Reshaping a minibinder against a DUF6265 domain

The surface covered by this binder was a stretch of beta strands and their neighbouring loops, a mixture of aromatic, polar and proline-rich patches. It belonged to a DUF6265 domain-containing protein from Chitinophagaceae.

Here is the target sequence, which may be one domain of the protein: MRYSVLLLPLLVAACTEPPRKHFPQIEKLAWLEGRWQVISVPPSGTLPPDTTIESWTRENDSVLVATSWKYTGADSSFSERMRLEEHGGHLEFAATVPGQNEGKAVVFPGSDSGGITTFINDRHDFPQRIRYTPAGADAAVAEIAGHTDQGYQRFTFRMKRLR

And here is the starting minibinder, 69 residues long: MPIDRAGLRAALAEFIARVRRDPEFGSRESTRREAEELLRRFGLPIRIPEGMRMALAYYLDFILQRIAQ

Every structure here was predicted, and every binding outcome was inferred from those structures rather than measured. Each trial made one or more swaps in the best binder so far, which we will call the reference.

Trial 1 made the swap p.Arg66Lys in helix 4, and the predicted effect was neutral. Arginine had only grazed the target's Gln150, whereas lysine formed a hydrogen bond with it. That bond brought no evident benefit, so arginine stayed.

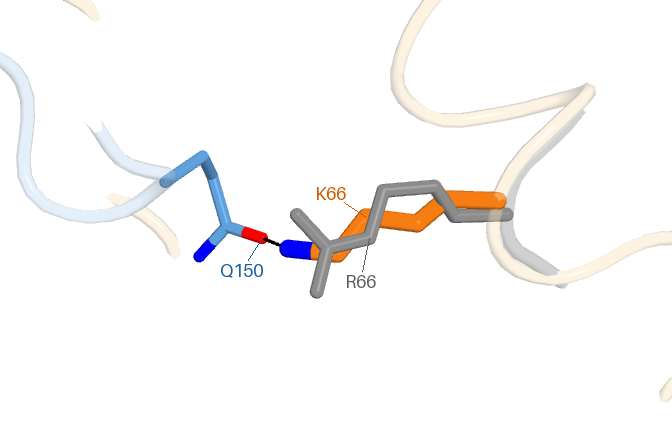
The p.Arg66Lys swap beside target Gln150, with the old side chain in gray, the new one in orange and the target in blue. These views use one predicted model apiece and draw its polar contacts as dashes; only those that persist from model to model count as bonds in the text.

Trial 2 introduced p.Met52Trp in the loop before helix 4, with a positive predicted effect. Methionine had rested on target Phe126 and Phe155. The binder now shifted, and tryptophan lay against target Met82, Phe93, Ala95, Pro127, Ile130 and Ile144, with a hydrogen bond to Glu80 and a backbone bond to Phe126. Its large ring probably buried more hydrophobic surface, although helix 4 also gained contacts. This became the reference.

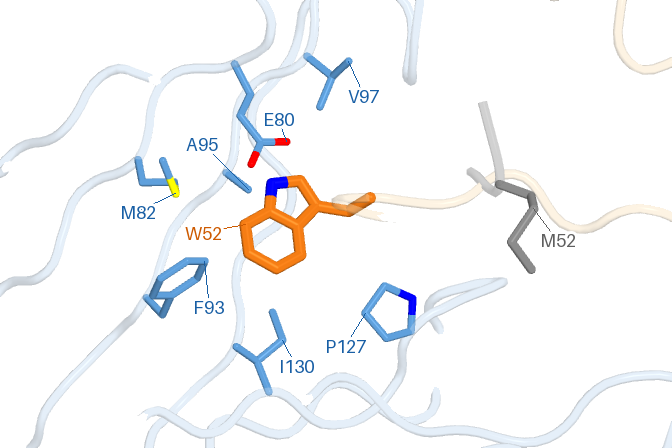
The p.Met52Trp swap near target Glu80, Met82, Phe93 and Pro127, with the old binder laid onto the new pose.

Trial 3 paired p.Glu50Met in the loop with p.Phe62Lys in helix 4. The predicted effect was negative. Methionine kept contact with target Gln100 and Asp125 but lost glutamate's hydrogen bond to the Asn101 backbone. Lysine still reached target Gln153 and Phe155, but put a charge where an aromatic ring had been. Either swap could have been responsible, and neither was kept.

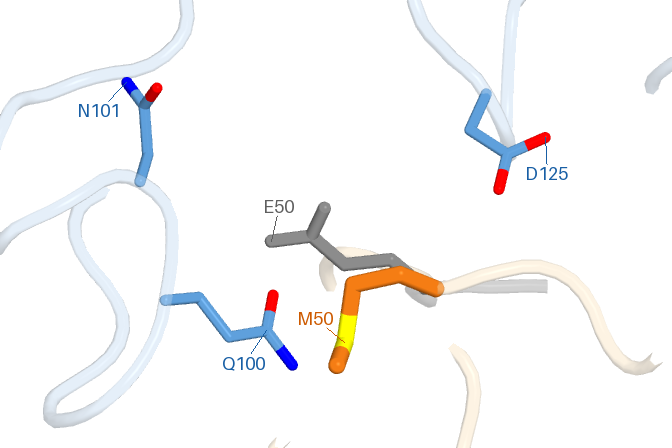
The p.Glu50Met swap with target Gln100, Asn101 and Asp125.

For trial 4, p.Trp52Met together with p.Tyr58Pro, the predicted effect was negative. Methionine only brushed the target where tryptophan had been well surrounded. In helix 4, proline gave up tyrosine's packing against target Pro42, Pro43, Phe155 and Phe157, and may also have disturbed the helix. The two costs could not be separated.

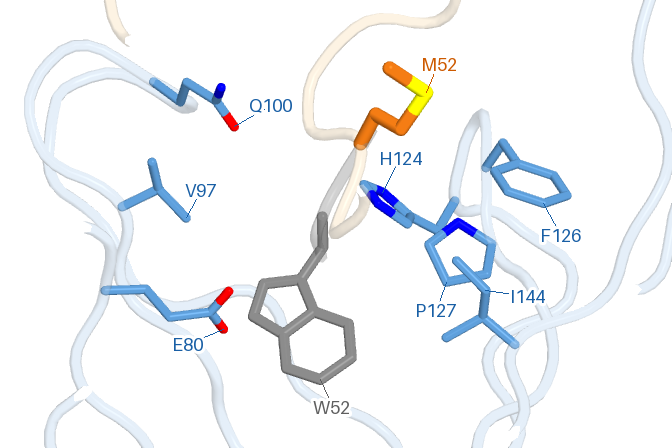
The p.Trp52Met swap among target Glu80, Gln100, Phe126 and Ile144.

Trial 5 tested p.Arg47Lys in the loop, and its predicted effect was neutral. The salt bridge to target Asp125 disappeared, while the backbone hydrogen bond to target Asp149 survived. That particular salt bridge therefore looked dispensable, at least with a long, positively charged side chain still present. The reference was unchanged.

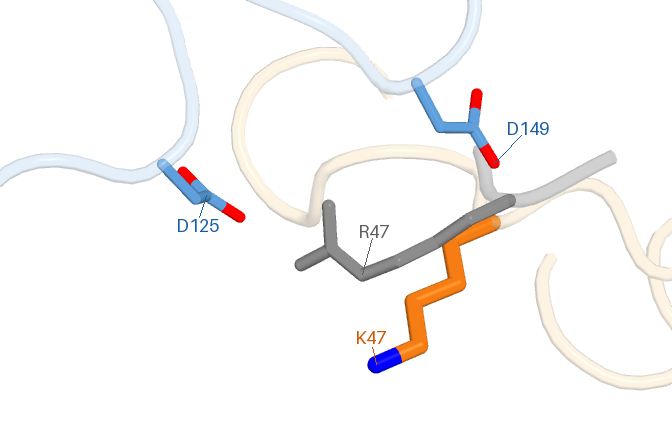
The p.Arg47Lys swap with target Asp125 and Asp149.

In trial 6, p.Tyr58Phe had a strongly negative predicted effect. The ring still met target Pro42, Phe155 and Phe157, but no longer Pro43, and binder Trp52 and Tyr59 lost some packing too. The tyrosine hydroxyl may have helped seat the ring, although these modest contact changes did not explain so large a penalty.

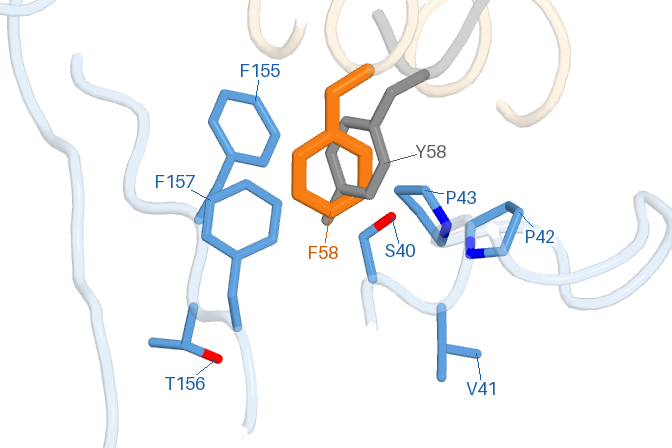
The p.Tyr58Phe swap among target Pro42, Pro43, Phe155 and Phe157.

Trial 7 placed p.Gly51Ser in the loop. Its predicted effect was strongly negative. Glycine had made a backbone hydrogen bond to target Gln100, and with serine the binder could not be placed reliably. Glycine allows backbone angles and close approaches that other residues resist, and this loop plausibly needed that freedom.

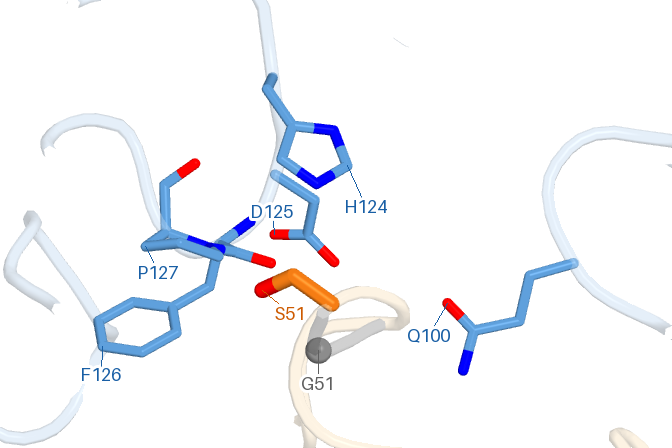
The p.Gly51Ser variant laid onto the earlier pose, near target Gln100, Asp125 and Phe126.

With p.Pro49Gly, in trial 8, the predicted effect was strongly negative. This loop proline had leaned on target Phe126, and the variant had no dependable binding position. Glycine removes both a packing surface and a backbone restraint, so the loop may have become too flexible.

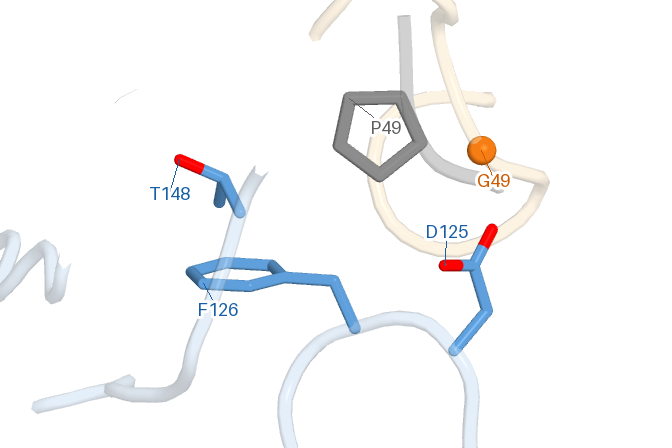
The p.Pro49Gly variant laid onto the earlier pose, beside target Asp125, Phe126 and Thr148.

Trial 9 brought p.Phe62Leu and a large negative predicted effect. Phenylalanine had touched both Gln153 and Phe155 on the target, whereas leucine kept only Gln153. Hydrophobicity alone was apparently insufficient here, perhaps because leucine lacks the reach and flat face of a ring.

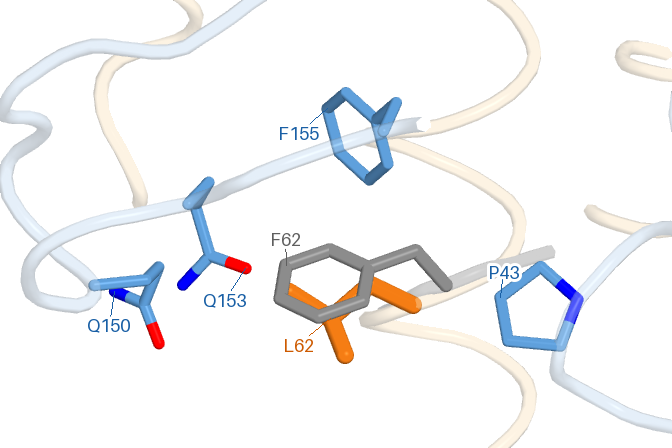
The p.Phe62Leu swap with target Pro43, Gln150, Gln153 and Phe155.

Trial 10 combined p.Asp61Ser and p.Gln65Tyr, both in helix 4, and the predicted effect was strongly negative. Aspartate had hydrogen bonded to both the side chain and backbone of target Ser44, while the shorter serine merely touched Pro42. Tyrosine lay against target Pro43 and Thr46 but lost glutamine's bond to the Pro43 backbone. Losing this polar network probably hurt, though neither swap was tested alone.

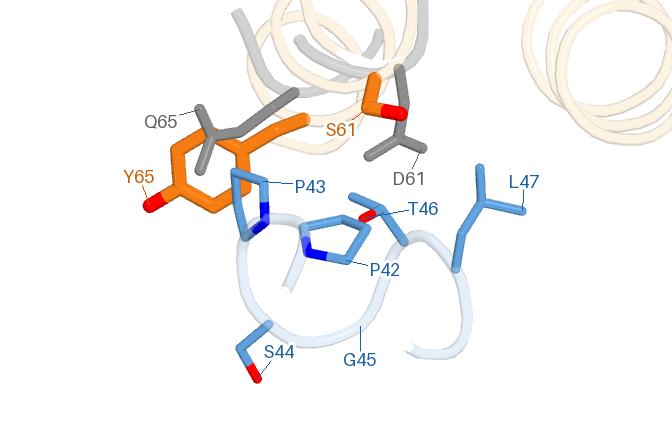
The p.Asp61Ser and p.Gln65Tyr swaps along target residues Pro42 to Leu47.

The swap in trial 11 was p.Ile46Pro, in the loop, and its predicted effect was strongly negative. Isoleucine had rested against target Gln150, but proline found no stable contact. Next door, binder Arg47 lost its backbone bond to target Asp149, suggesting that proline had redirected this stretch of chain.

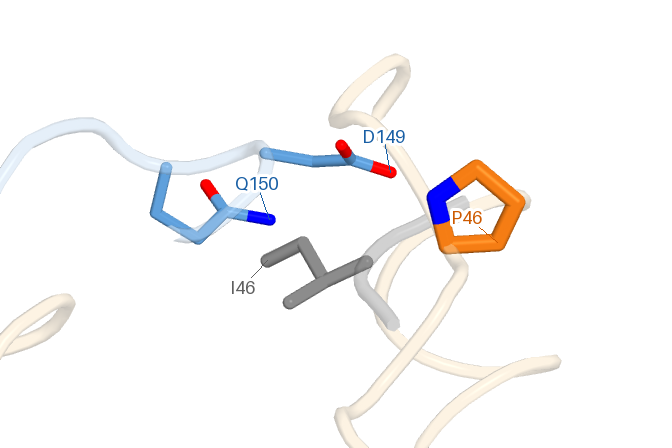
The p.Ile46Pro swap beside target Asp149 and Gln150.

Trial 12 tried p.Tyr58Gln, for which the predicted effect was strongly negative. Glutamine made a hydrogen bond to target Ser40 but gave up the packing against Pro42, Pro43, Phe155 and Phe157. Prolines and phenylalanines offer good surfaces for an aromatic ring, and a polar contact seemed a poor substitute.

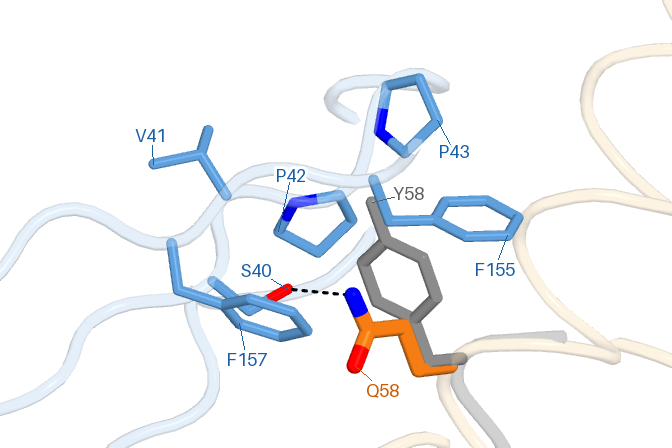
The p.Tyr58Gln swap with target Ser40, Pro42, Pro43, Phe155 and Phe157.

Trial 13 reversed a loop charge with p.Arg53Glu. The predicted effect was negative by a wide margin. Arginine had formed salt bridges with the target's Glu54 and Glu80 and touched its Ile144. No trustworthy complex emerged with glutamate, possibly because those acidic residues repelled it.

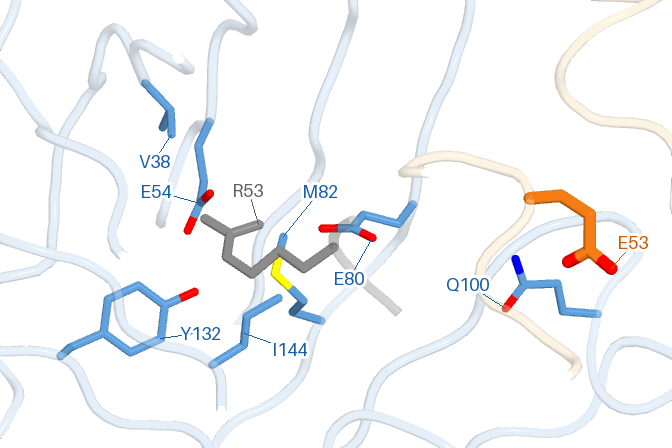
The p.Arg53Glu variant laid onto the earlier pose, near target Glu54, Glu80 and Ile144.

In trial 14, p.Trp52Met came with p.Met54Pro, and their predicted effect was strongly negative. The binder's placement became uncertain. The pair removed both the broadly packed tryptophan and a loop methionine that had covered target Phe126 and Phe155. Proline may also have strained the loop, but its share of the loss was unknown.

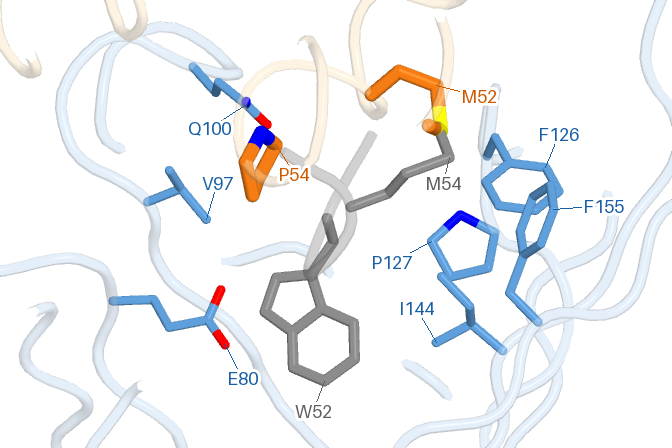
The p.Trp52Met and p.Met54Pro variant laid onto the earlier pose, near target Glu80, Phe126, Ile144 and Phe155.

Trial 15 made p.Arg47Asn, with a strongly negative predicted effect. Arginine had engaged target Asp125 and Asp149, whereas this variant settled into no convincing arrangement. Because lysine had been tolerated without the salt bridge, the likelier cause was lost length or positive charge, or a changed backbone preference.

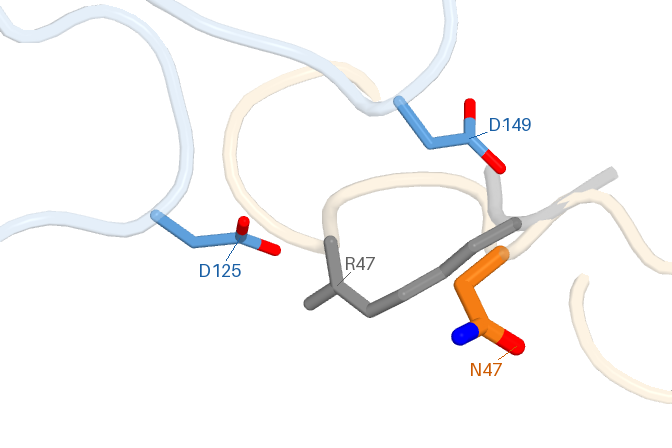
The p.Arg47Asn variant laid onto the earlier pose, beside target Asp125 and Asp149.

For p.Phe62Ile, in trial 16, the predicted effect was strongly negative. Isoleucine touched target Pro43 and Phe155 but left Gln153, and binder Tyr58 and Tyr59 lost contact with target Phe157 and Phe155, respectively. Taken with the leucine result, this suggested that the ring spanned a surface neither branched side chain could cover.

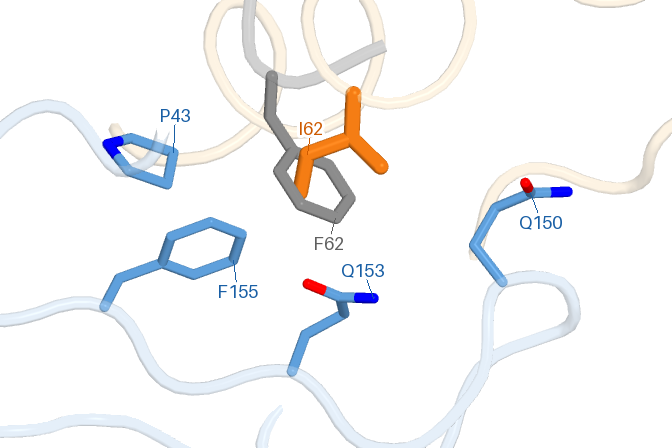
The p.Phe62Ile swap with target Pro43, Gln150, Gln153 and Phe155.

Trial 17 applied p.Gln65Glu to the reference, still the design from trial 2, and the predicted effect was positive. Glutamate stayed against target Pro43 and Ser44 but lost the hydrogen bond to the Pro43 backbone. Elsewhere, binder Arg20 gained a salt bridge with target Asp50. The local contacts did not explain the improvement. Glu65 was carried forward alongside Trp52.

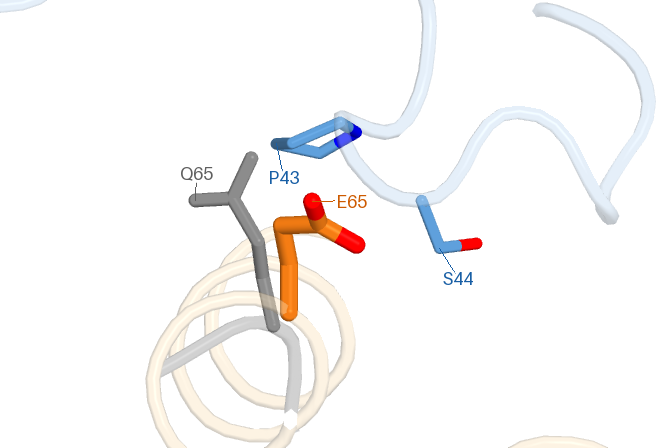
The p.Gln65Glu swap beside target Pro43 and Ser44.

Trial 18 tested p.Trp52Met alone. The predicted effect was strongly negative. In the current reference, tryptophan lay against target Phe126, Ile144 and Phe155, and methionine kept only the phenylalanines. Binder Asp61 also lost its packing against target Pro42 and Pro43. The smaller side chain may have left the hydrophobic patch underfilled.

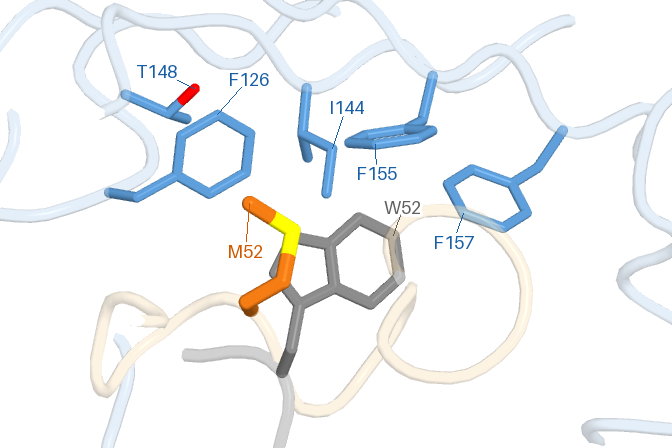
The p.Trp52Met swap among target Phe126, Ile144 and Phe155.

Trial 19 joined p.Trp52Met with p.Ala55Met, also in the loop, and the predicted effect was positive. Alanine had scarcely reached target Lys70, whereas binder Met55 lay against target Phe157. Binder Met52 now touched target Phe126, Ile144 and Phe155, as tryptophan had. Only p.Ala55Met separated this variant from trial 18, so it earned the credit in this background, probably by helping to fill the same patch. Both swaps were kept.

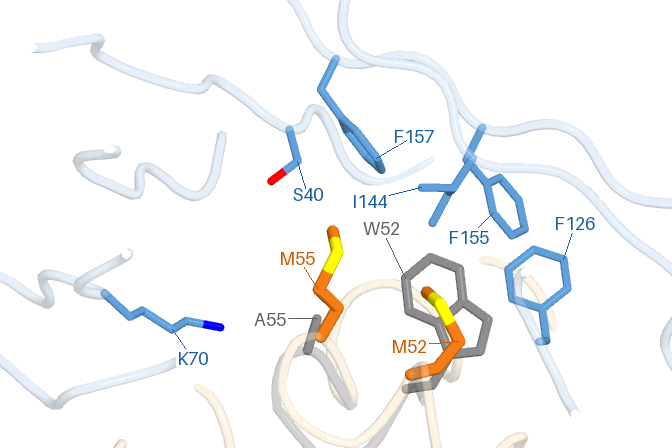
The p.Trp52Met and p.Ala55Met swaps with target Lys70, Phe126, Ile144, Phe155 and Phe157.

That design was the best overall, and its predicted binding was far better than that of the start. With position 52 back at methionine, its net changes were p.Ala55Met and p.Gln65Glu.

Here is the final sequence: MPIDRAGLRAALAEFIARVRRDPEFGSRESTRREAEELLRRFGLPIRIPEGMRMMLAYYLDFILERIAQ

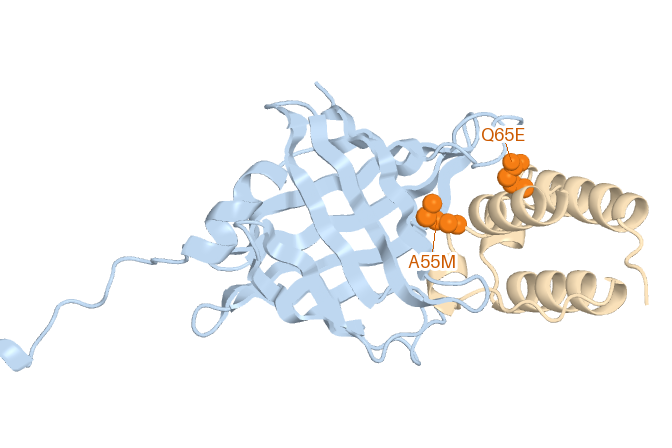
The whole final complex, with the target in pale blue, the binder in pale orange and side chains that differ from the start as orange spheres.

So what did this target want from a binder? The predictions favored generous hydrophobic coverage around target Phe126, Ile144, Phe155 and Phe157, supplied by tryptophan at binder position 52 or, better, by methionines at both 52 and 55. In helix 4 they favored tyrosine at 58 and phenylalanine at 62, where even conservative replacements were costly. Facing target Ser44, they favored glutamate at 65 and probably aspartate at 61, although the latter was changed only in a pair.

In the binder's loop, the predictions favored keeping Ile46, Pro49, Gly51 and Arg53, with a long, positively charged side chain at 47. They argued against proline at 46, an acidic residue at 53, and any loss of aromatic character at 58 or 62. Overall, they preferred a binder that preserved its loop shape and aromatic contacts while filling more of the target's hydrophobic surface.